The target is a VanZ-like domain-containing protein from Verrucomicrobiota.

Target sequence: MSSQFSHWSRFWLPPLIWMLVISLFSTDHFSGQQTSRFIGPLLRFFMPEVAEATISTIQFFIRKTGHLTEYALLFVFWYRAFQRHAEAPLKEWKRTHGVYSLAICIAYAVTDEWHQTWTSHRVGSPLDVTLDSAGAAAAMLWIRWRSMIRKDK

Starting binder: SSEELLEKLLDFQDKFVTFMFESEKAKKKYKKEFKKIKKIALKFAKFIGNLSDIDVIELSLIVFQVQPIVHLDIEFENEDEEDN

Modelled complex:
């Protein structure tokens, strides 16, 4: 029981925990203003004379890049879980596992944006769902590319 | 203190990510990289100063986003070595 649970948890807990991390970052309590607490001081440390408008622009792009990164990692964690459950190497591309992982990522992105419009009284953002989906798709292509390189050796 | 809380959160993250590795070689490689990450995070927290408990949790979560990238890179490298 405990060894089977330990084996199972190595595969399935990482993507589930990562979904919680994404949700925490998207709540109003941890809004973009909170992430700007770290980016602003970092920029001023390296560029003390940086304009406030420049800081805001960089923060905007870092937040949008964060959407890509968060969902790229979510895809990889789900894909890893499916591959490990099937006892397949990460580098052996499996289309079905890629499709499942992408579908989960897109569904979660839509659900997360829909929930935010209820909580924040803000209009839903198709751009954020698009960026999240693009992040997951990029991770899928990266894994497929790594698999093709392994085959060529 | 807030630095102590951050260090505890980072150590928990280390244990969690290390748990995911099956290879002792990969665990050693990850722990070496994690020491660098932990040192940078603690220095950054000191630089900012006056962090609340919520701020510390957020910083630890940002650091947690980096760790999966390192973990997956090491796992792919480990599979390459096993193919030889």
């Amino acid at each position: 029981m405990s060894s089977q649970f330990s084996h199972w948890s190595r595969f399935w807990l990482p993507p589930l925990i990562w979904m919680l991390v994404i949700s925490l970052f998207s709540t109003d309590h941890f809004s973009g203003q909170q992430t700007s607490r770290f980016i602003g001081p970092l920029l001023r440390f390296f560029m003390p004379e940086v304009a406030e408008a420049t800081i805001s622009t960089i923060q905007f792009f870092i937040r949008k890049t964060g959407h890509l990164t968060e969902y790229a990692l979510l895809f990889v964690f789900w894909y890893r879980a499916f591959q490990r459950h099937a006892e397949a190497p990460l580098k052996e591309w499996k289309r079905t596992h890629g499709v499942y992982s992408l579908a989960i990522c897109i569904a979660y992105a839509v659900t997360d944006e829909w929930h935010q419009t209820w909580t924040s009284h803000r209009v839903g953002s198709p751009l954020d769902v698009t960026l999240d989906s693009a992040g997951a798709a990029a991770a899928m292509l990266w894994i497929r590319w790594r698999s093709m390189i392994r085959k060529d050796k | 203190s807030s630095e102590e809380l951050l260090e505890k959160l980072l150590d928990f993250q280390d244990k969690f990510v290390t748990f995911m590795f099956e290879s002792e070689k990969a665990k050693k490689k990850y722990k070496k990289e994690f020491k660098k990450i932990k040192k940078i995070a603690l220095k950054f927290a000191k630089f900012i100063g006056n962090l609340s408990d919520i701020d510390v949790i957020e910083l630890s979560l940002i650091v947690f986003q980096v760790q999966p990238i390192v973990h997956l890179d090491i796992e792919f490298e480990n599979e390459d070595e096993e193919d030889n």

All structures and binding effects described here were computed by a predictive model, not measured at the bench.

## Trial 1: position 48

I48->K, in the binder's second helix, was favored by the calculation and became the current lead. Isoleucine had touched the target's F38, while lysine reached both F38 and P41. The long hydrocarbon stem of lysine probably served as a nonpolar surface with more reach.

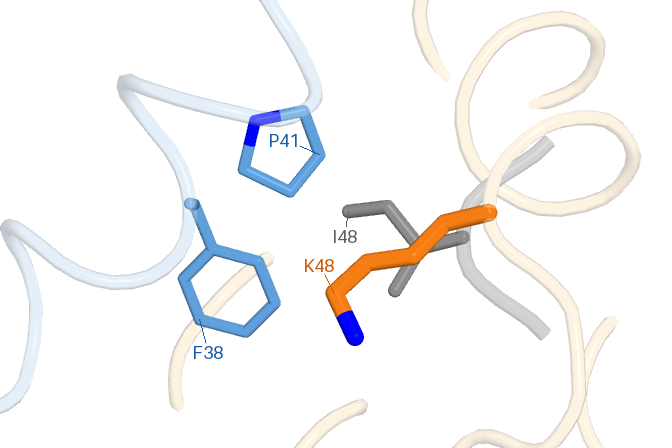
I48->K beside target F38 and P41, with the old side chain gray, the new one orange and target residues blue. Throughout, dashed lines are the polar contacts of just the one model drawn; the description keeps to bonds found in a majority of the models.

## Trial 2: position 65

Q65->M, in the third helix, ranked worse and was dropped. Glutamine had rested against target W18 and F25 and hydrogen-bonded to E70. Methionine cannot donate that bond, but the variant could not be placed reliably, so the cause remained uncertain.

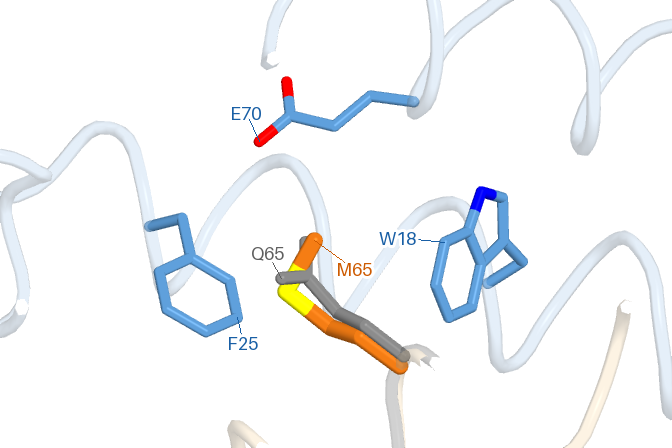
Q65->M with target W18, F25 and E70.

## Trial 3: position 76

The calculation strongly disfavored F76->E, and it was discarded. At the end of the third helix, phenylalanine had nestled among target V76, L90, K91, W142 and R146. No trustworthy binding mode emerged for glutamate. Despite the positive residues nearby, this site seemed to need a large ring more than a complementary charge.

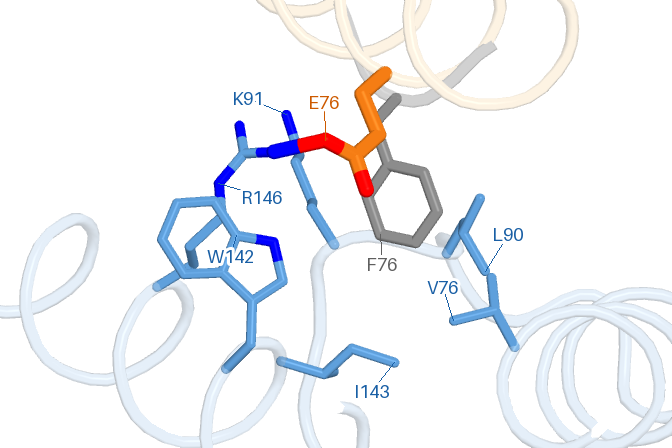
F76->E among target V76, L90, K91, W142, I143 and R146.

## Trial 4: position 76 again

F76->Q also ranked far worse and was set aside. Again the model found no convincing placement. Since glutamine is neutral, the loss of the ring against target L90 and W142 was a likelier shared cause than charge.

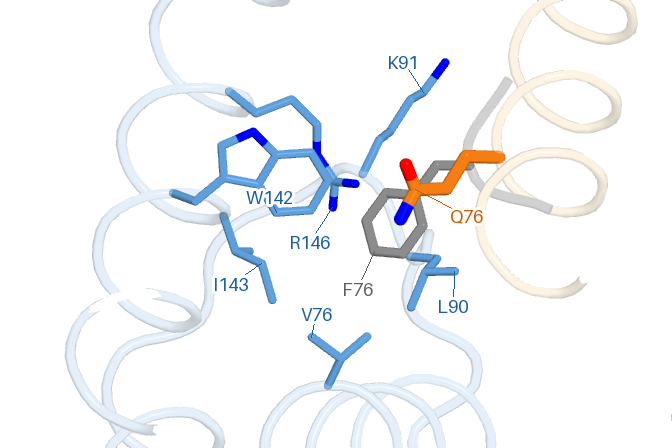
F76->Q among target V76, L90, K91, W142, I143 and R146.

## Trial 5: positions 19 and 71

With F19->Y and H71->F, the modelled interface improved, and both were kept. In the first helix, tyrosine retained the backbone hydrogen bond to target R10 and added bonds to S6 and S9, as suits a hydroxyl near serines. In the third helix, histidine had only grazed target F77 and R80, whereas phenylalanine settled against them. Either edit could have supplied the gain.

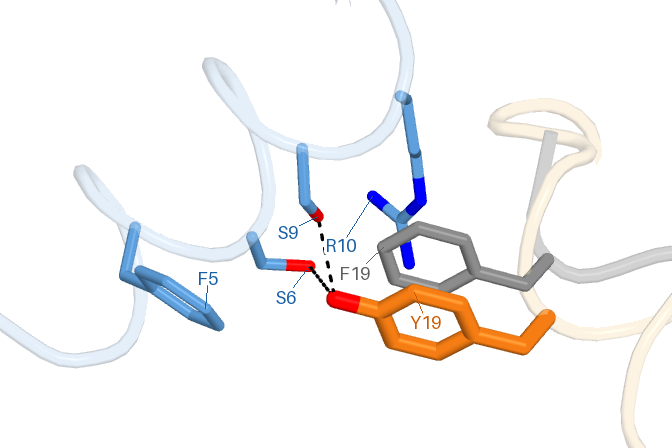
F19->Y near target F5, S6, S9 and R10.

## Trial 6: position 68

P68->L was predicted to be advantageous and joined the current lead. Proline had touched target W18, L73 and F77, and leucine touched W18 and F77, so its own contacts did not explain the gain. Replacing a proline may have regularized the third helix. Nearby, binder F64 regained contact with target W18, and binder Q65 reached L73.

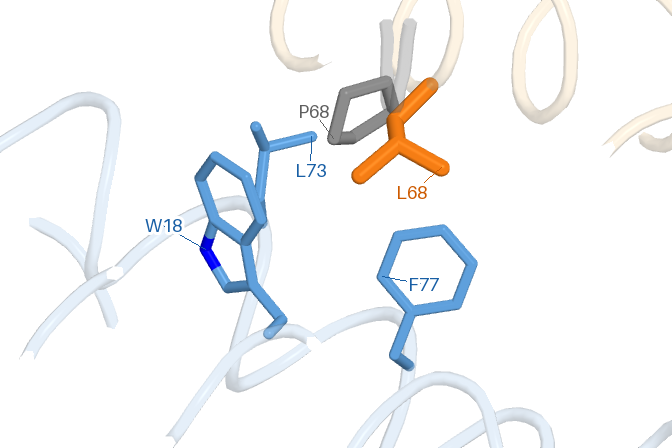
P68->L facing target W18, L73 and F77.

## Trial 7: positions 43, 54 and 65

K43->M, I54->P and Q65->N together ranked worse, and none was kept. Binder position 43 had no lasting contact in either form. Proline at 54 lost isoleucine's contact with target F30. The shorter asparagine at 65 kept target W18 but gave up T69 and L73, which glutamine had reached in the current lead. Either loss could have mattered.

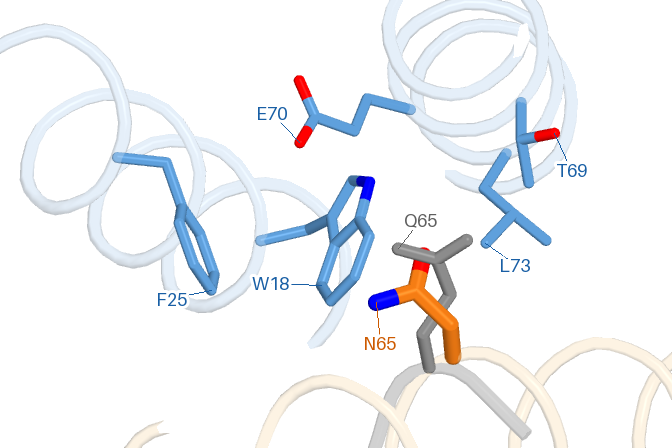
Q65->N with target W18, F25, T69, E70 and L73.

## Trial 8: position 44

F44->I was predicted to be tolerated, with no real gain, so the current lead stood. The second-helix phenylalanine had covered target F38, P41 and L42, while isoleucine made no persistent contact. Binder F47 picked up L42 and binder L51 picked up F38, which may have compensated.

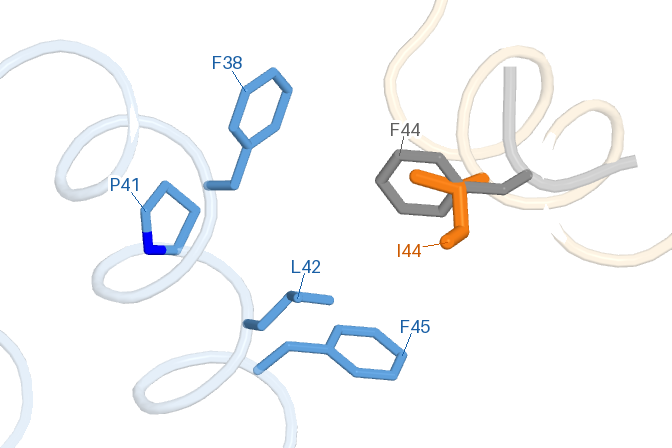
F44->I beside target F38, P41, L42 and F45.

## Trial 9: positions 64 and 76

The modelled interface deteriorated with F64->I and F76->Q, and both were dropped. Isoleucine at 64 kept target W18 but lost V21. Glutamine at 76 touched target L90 and hydrogen-bonded to R146, but let go of V76, K91, W142 and I143. New salt bridges from the binder's tail did not rescue the pair. This fitted the earlier results at 76, though the cost at 64 could not be separated.

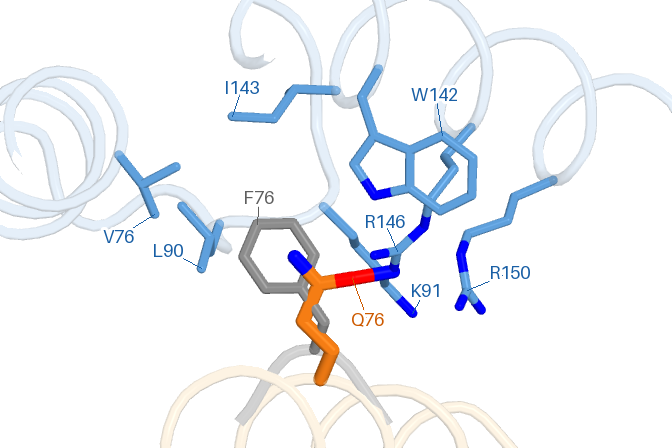
F76->Q with target V76, L90, K91, W142, I143, R146 and R150.

## Trial 10: positions 58, 72 and 82

The calculation favored E58->R, L72->T and E82->S, which together made the new current lead. In the third helix, glutamate 58 had touched target F30 and F38 and formed a salt bridge with R37. Arginine kept both rings, extended to Q34 and T35, and hydrogen-bonded to Q34 and the H29 backbone. That reach may have outweighed placing a positive charge near R37.

Threonine 72 kept target V76 and exchanged F77 for W142, while position 82 in the tail stayed clear of the target. No single edit could be credited.

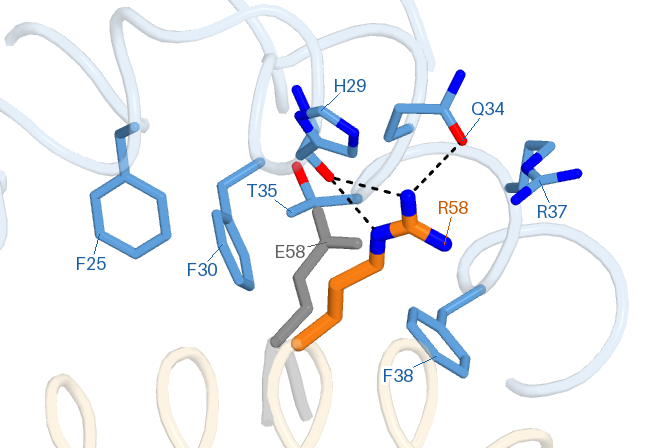
E58->R among target F25, H29, F30, Q34, T35, R37 and F38.

## Trial 11: position 22

E22->L left the ranking essentially unchanged and was not adopted. In the loop after the first helix, glutamate had touched target F11 and paired with R84. Leucine lay against R10 and R84 instead, apparently a fair exchange for the salt bridge.

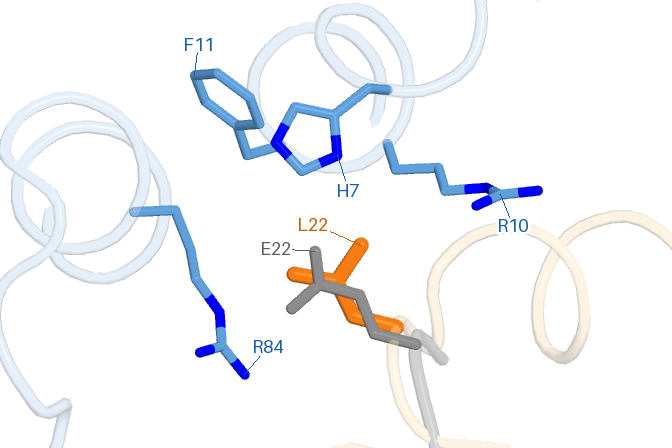
E22->L near target H7, R10, F11 and R84.

## Trial 12: positions 16 and 57

F16->Y with I57->F was predicted to be severely damaging, and neither was retained. Binder F16 had leaned on target P14 and I17, and binder I57 on F30. The variant gave no dependable complex to inspect. A hydroxyl on a nonpolar patch or crowding by the new ring at 57 were both possible causes.

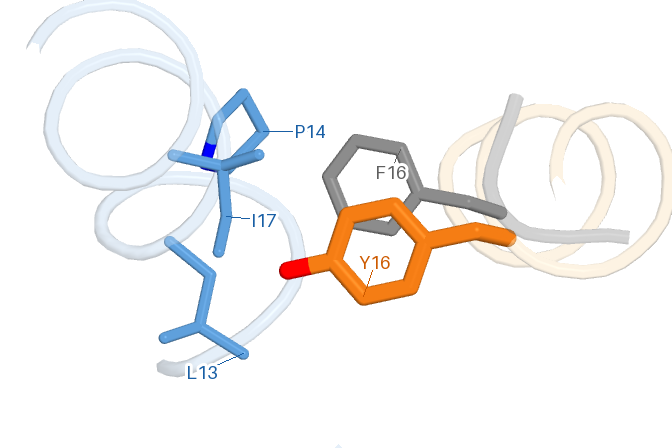
F16->Y near target L13, P14 and I17, with the variant laid onto the earlier design's pose.

## Trial 13: positions 55 and 76

D55->E and F76->Y ranked about level with the current lead, which stayed in place. Either acid at 55 formed a salt bridge with target R37. Tyrosine at 76 kept target L90, W142 and R146, trading I143 for K91. Set against glutamate and glutamine, this suggested that the aromatic ring was what mattered.

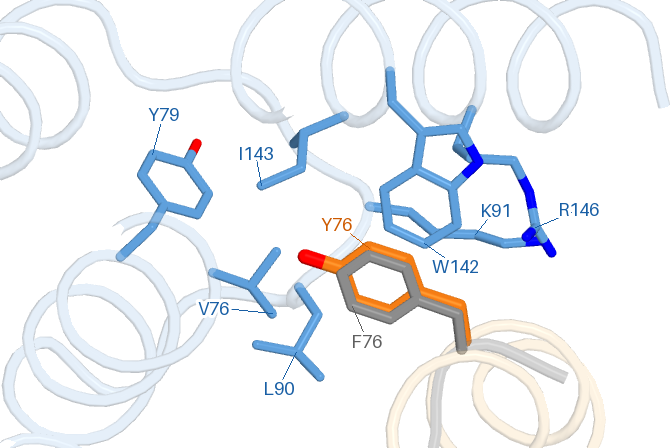
F76->Y among target V76, Y79, L90, K91, W142, I143 and R146.

## Trial 14: positions 48 and 77

K48->L with E77->K ranked better, and both were carried forward. By then lysine 48 touched only target P41, and leucine covered F38 as well, a natural fit for that greasy surface. In the binder's tail, glutamate 77 had merely brushed target R146, and lysine brushed K91 and R146. The contacts pointed toward position 48, but it was not tested alone.

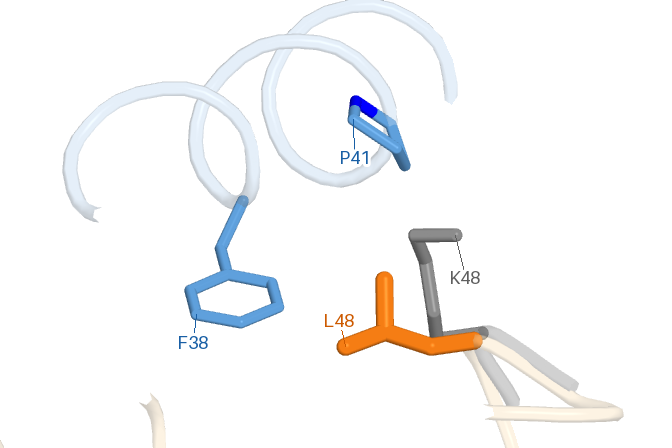
K48->L against target F38 and P41.

## Trial 15: positions 65, 68 and 72

Q65->H, L68->P and T72->L were disfavored by the calculation and dropped. Histidine kept target W18, traded T69 for F25 and hydrogen-bonded to E70, so that bond did not guarantee a better design. Proline lost target L73, and leucine 72 swapped W142 for F77. Putting proline back into the helix plausibly contributed, given trial 6.

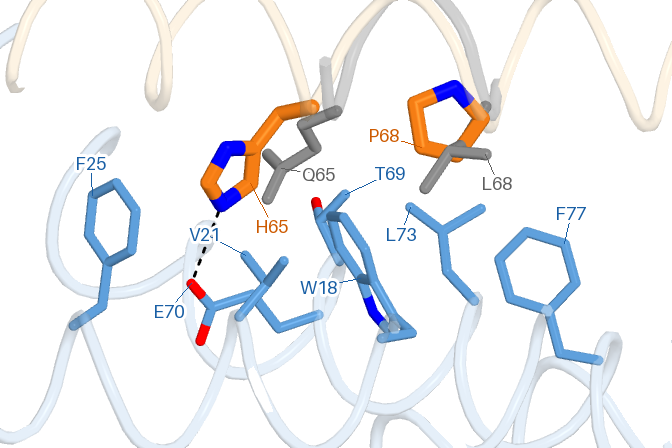
Q65->H and L68->P with target W18, V21, F25, T69, E70, L73 and F77.

## Trial 16: position 16

F16->I made little difference to the ranking and was not kept. Phenylalanine had contacted target P14 and I17, while isoleucine only skimmed I17. That ring therefore seemed dispensable, although this did not settle which edit had hurt in trial 12.

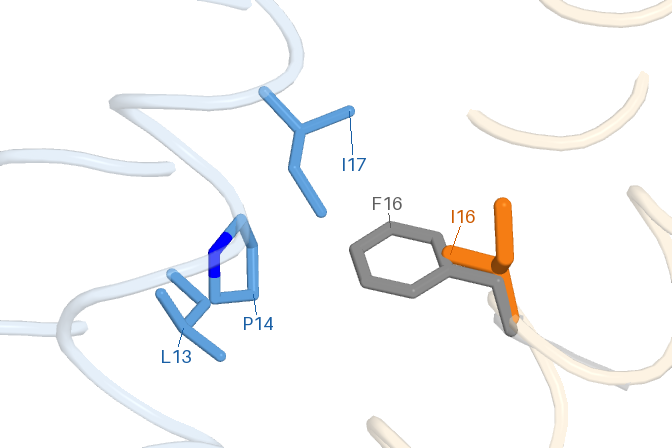
F16->I near target L13, P14 and I17.

## The resulting design

The best design came from trial 14 and ranked far better than the start, with a confidently predicted interface. Its net edits were F19->Y, I48->L, E58->R, P68->L, H71->F, L72->T, E77->K and E82->S.

Final binder: SSEELLEKLLDFQDKFVTYMFESEKAKKKYKKEFKKIKKIALKFAKFLGNLSDIDVIRLSLIVFQVQLIVFTDIEFKNEDESDN

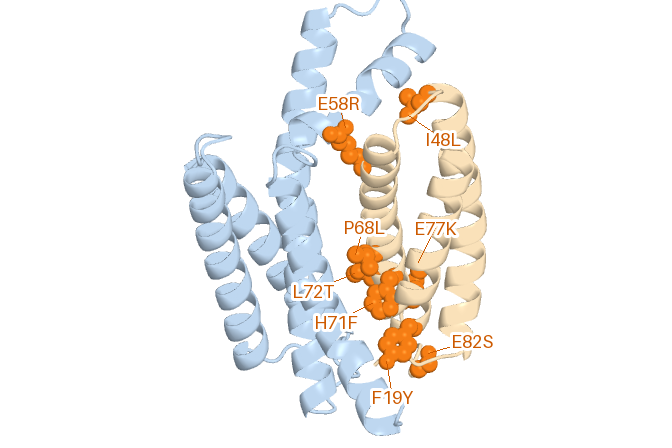
The whole final complex, with the target pale blue, the binder pale orange and side chains that differ from the start as orange spheres.

The predictions favored a largely nonpolar third helix carrying most of the interface. The clearest preference was for an aromatic ring at binder position 76, against target L90, W142 and R146. Leucine was favored over proline at 68, facing target W18 and F77. Glutamine at 65 was never bettered, and binder L61, I62 and F64 covered the surface around target V21, F25 and F38.

Other favored residues arrived in combinations, so their individual value was less certain. These were tyrosine at 19 by target S6 and S9, leucine at 48 over F38 and P41, arginine at 58 reaching H29 and Q34, phenylalanine at 71 against F77 and R80, and threonine at 72 by W142. Binder positions 16, 22 and 44 each tolerated an aliphatic replacement, and either acid at 55 paired with target R37.

The predictions argued against glutamate or glutamine at 76, methionine at 65, proline within the third helix, and the pairing of tyrosine at 16 with phenylalanine at 57.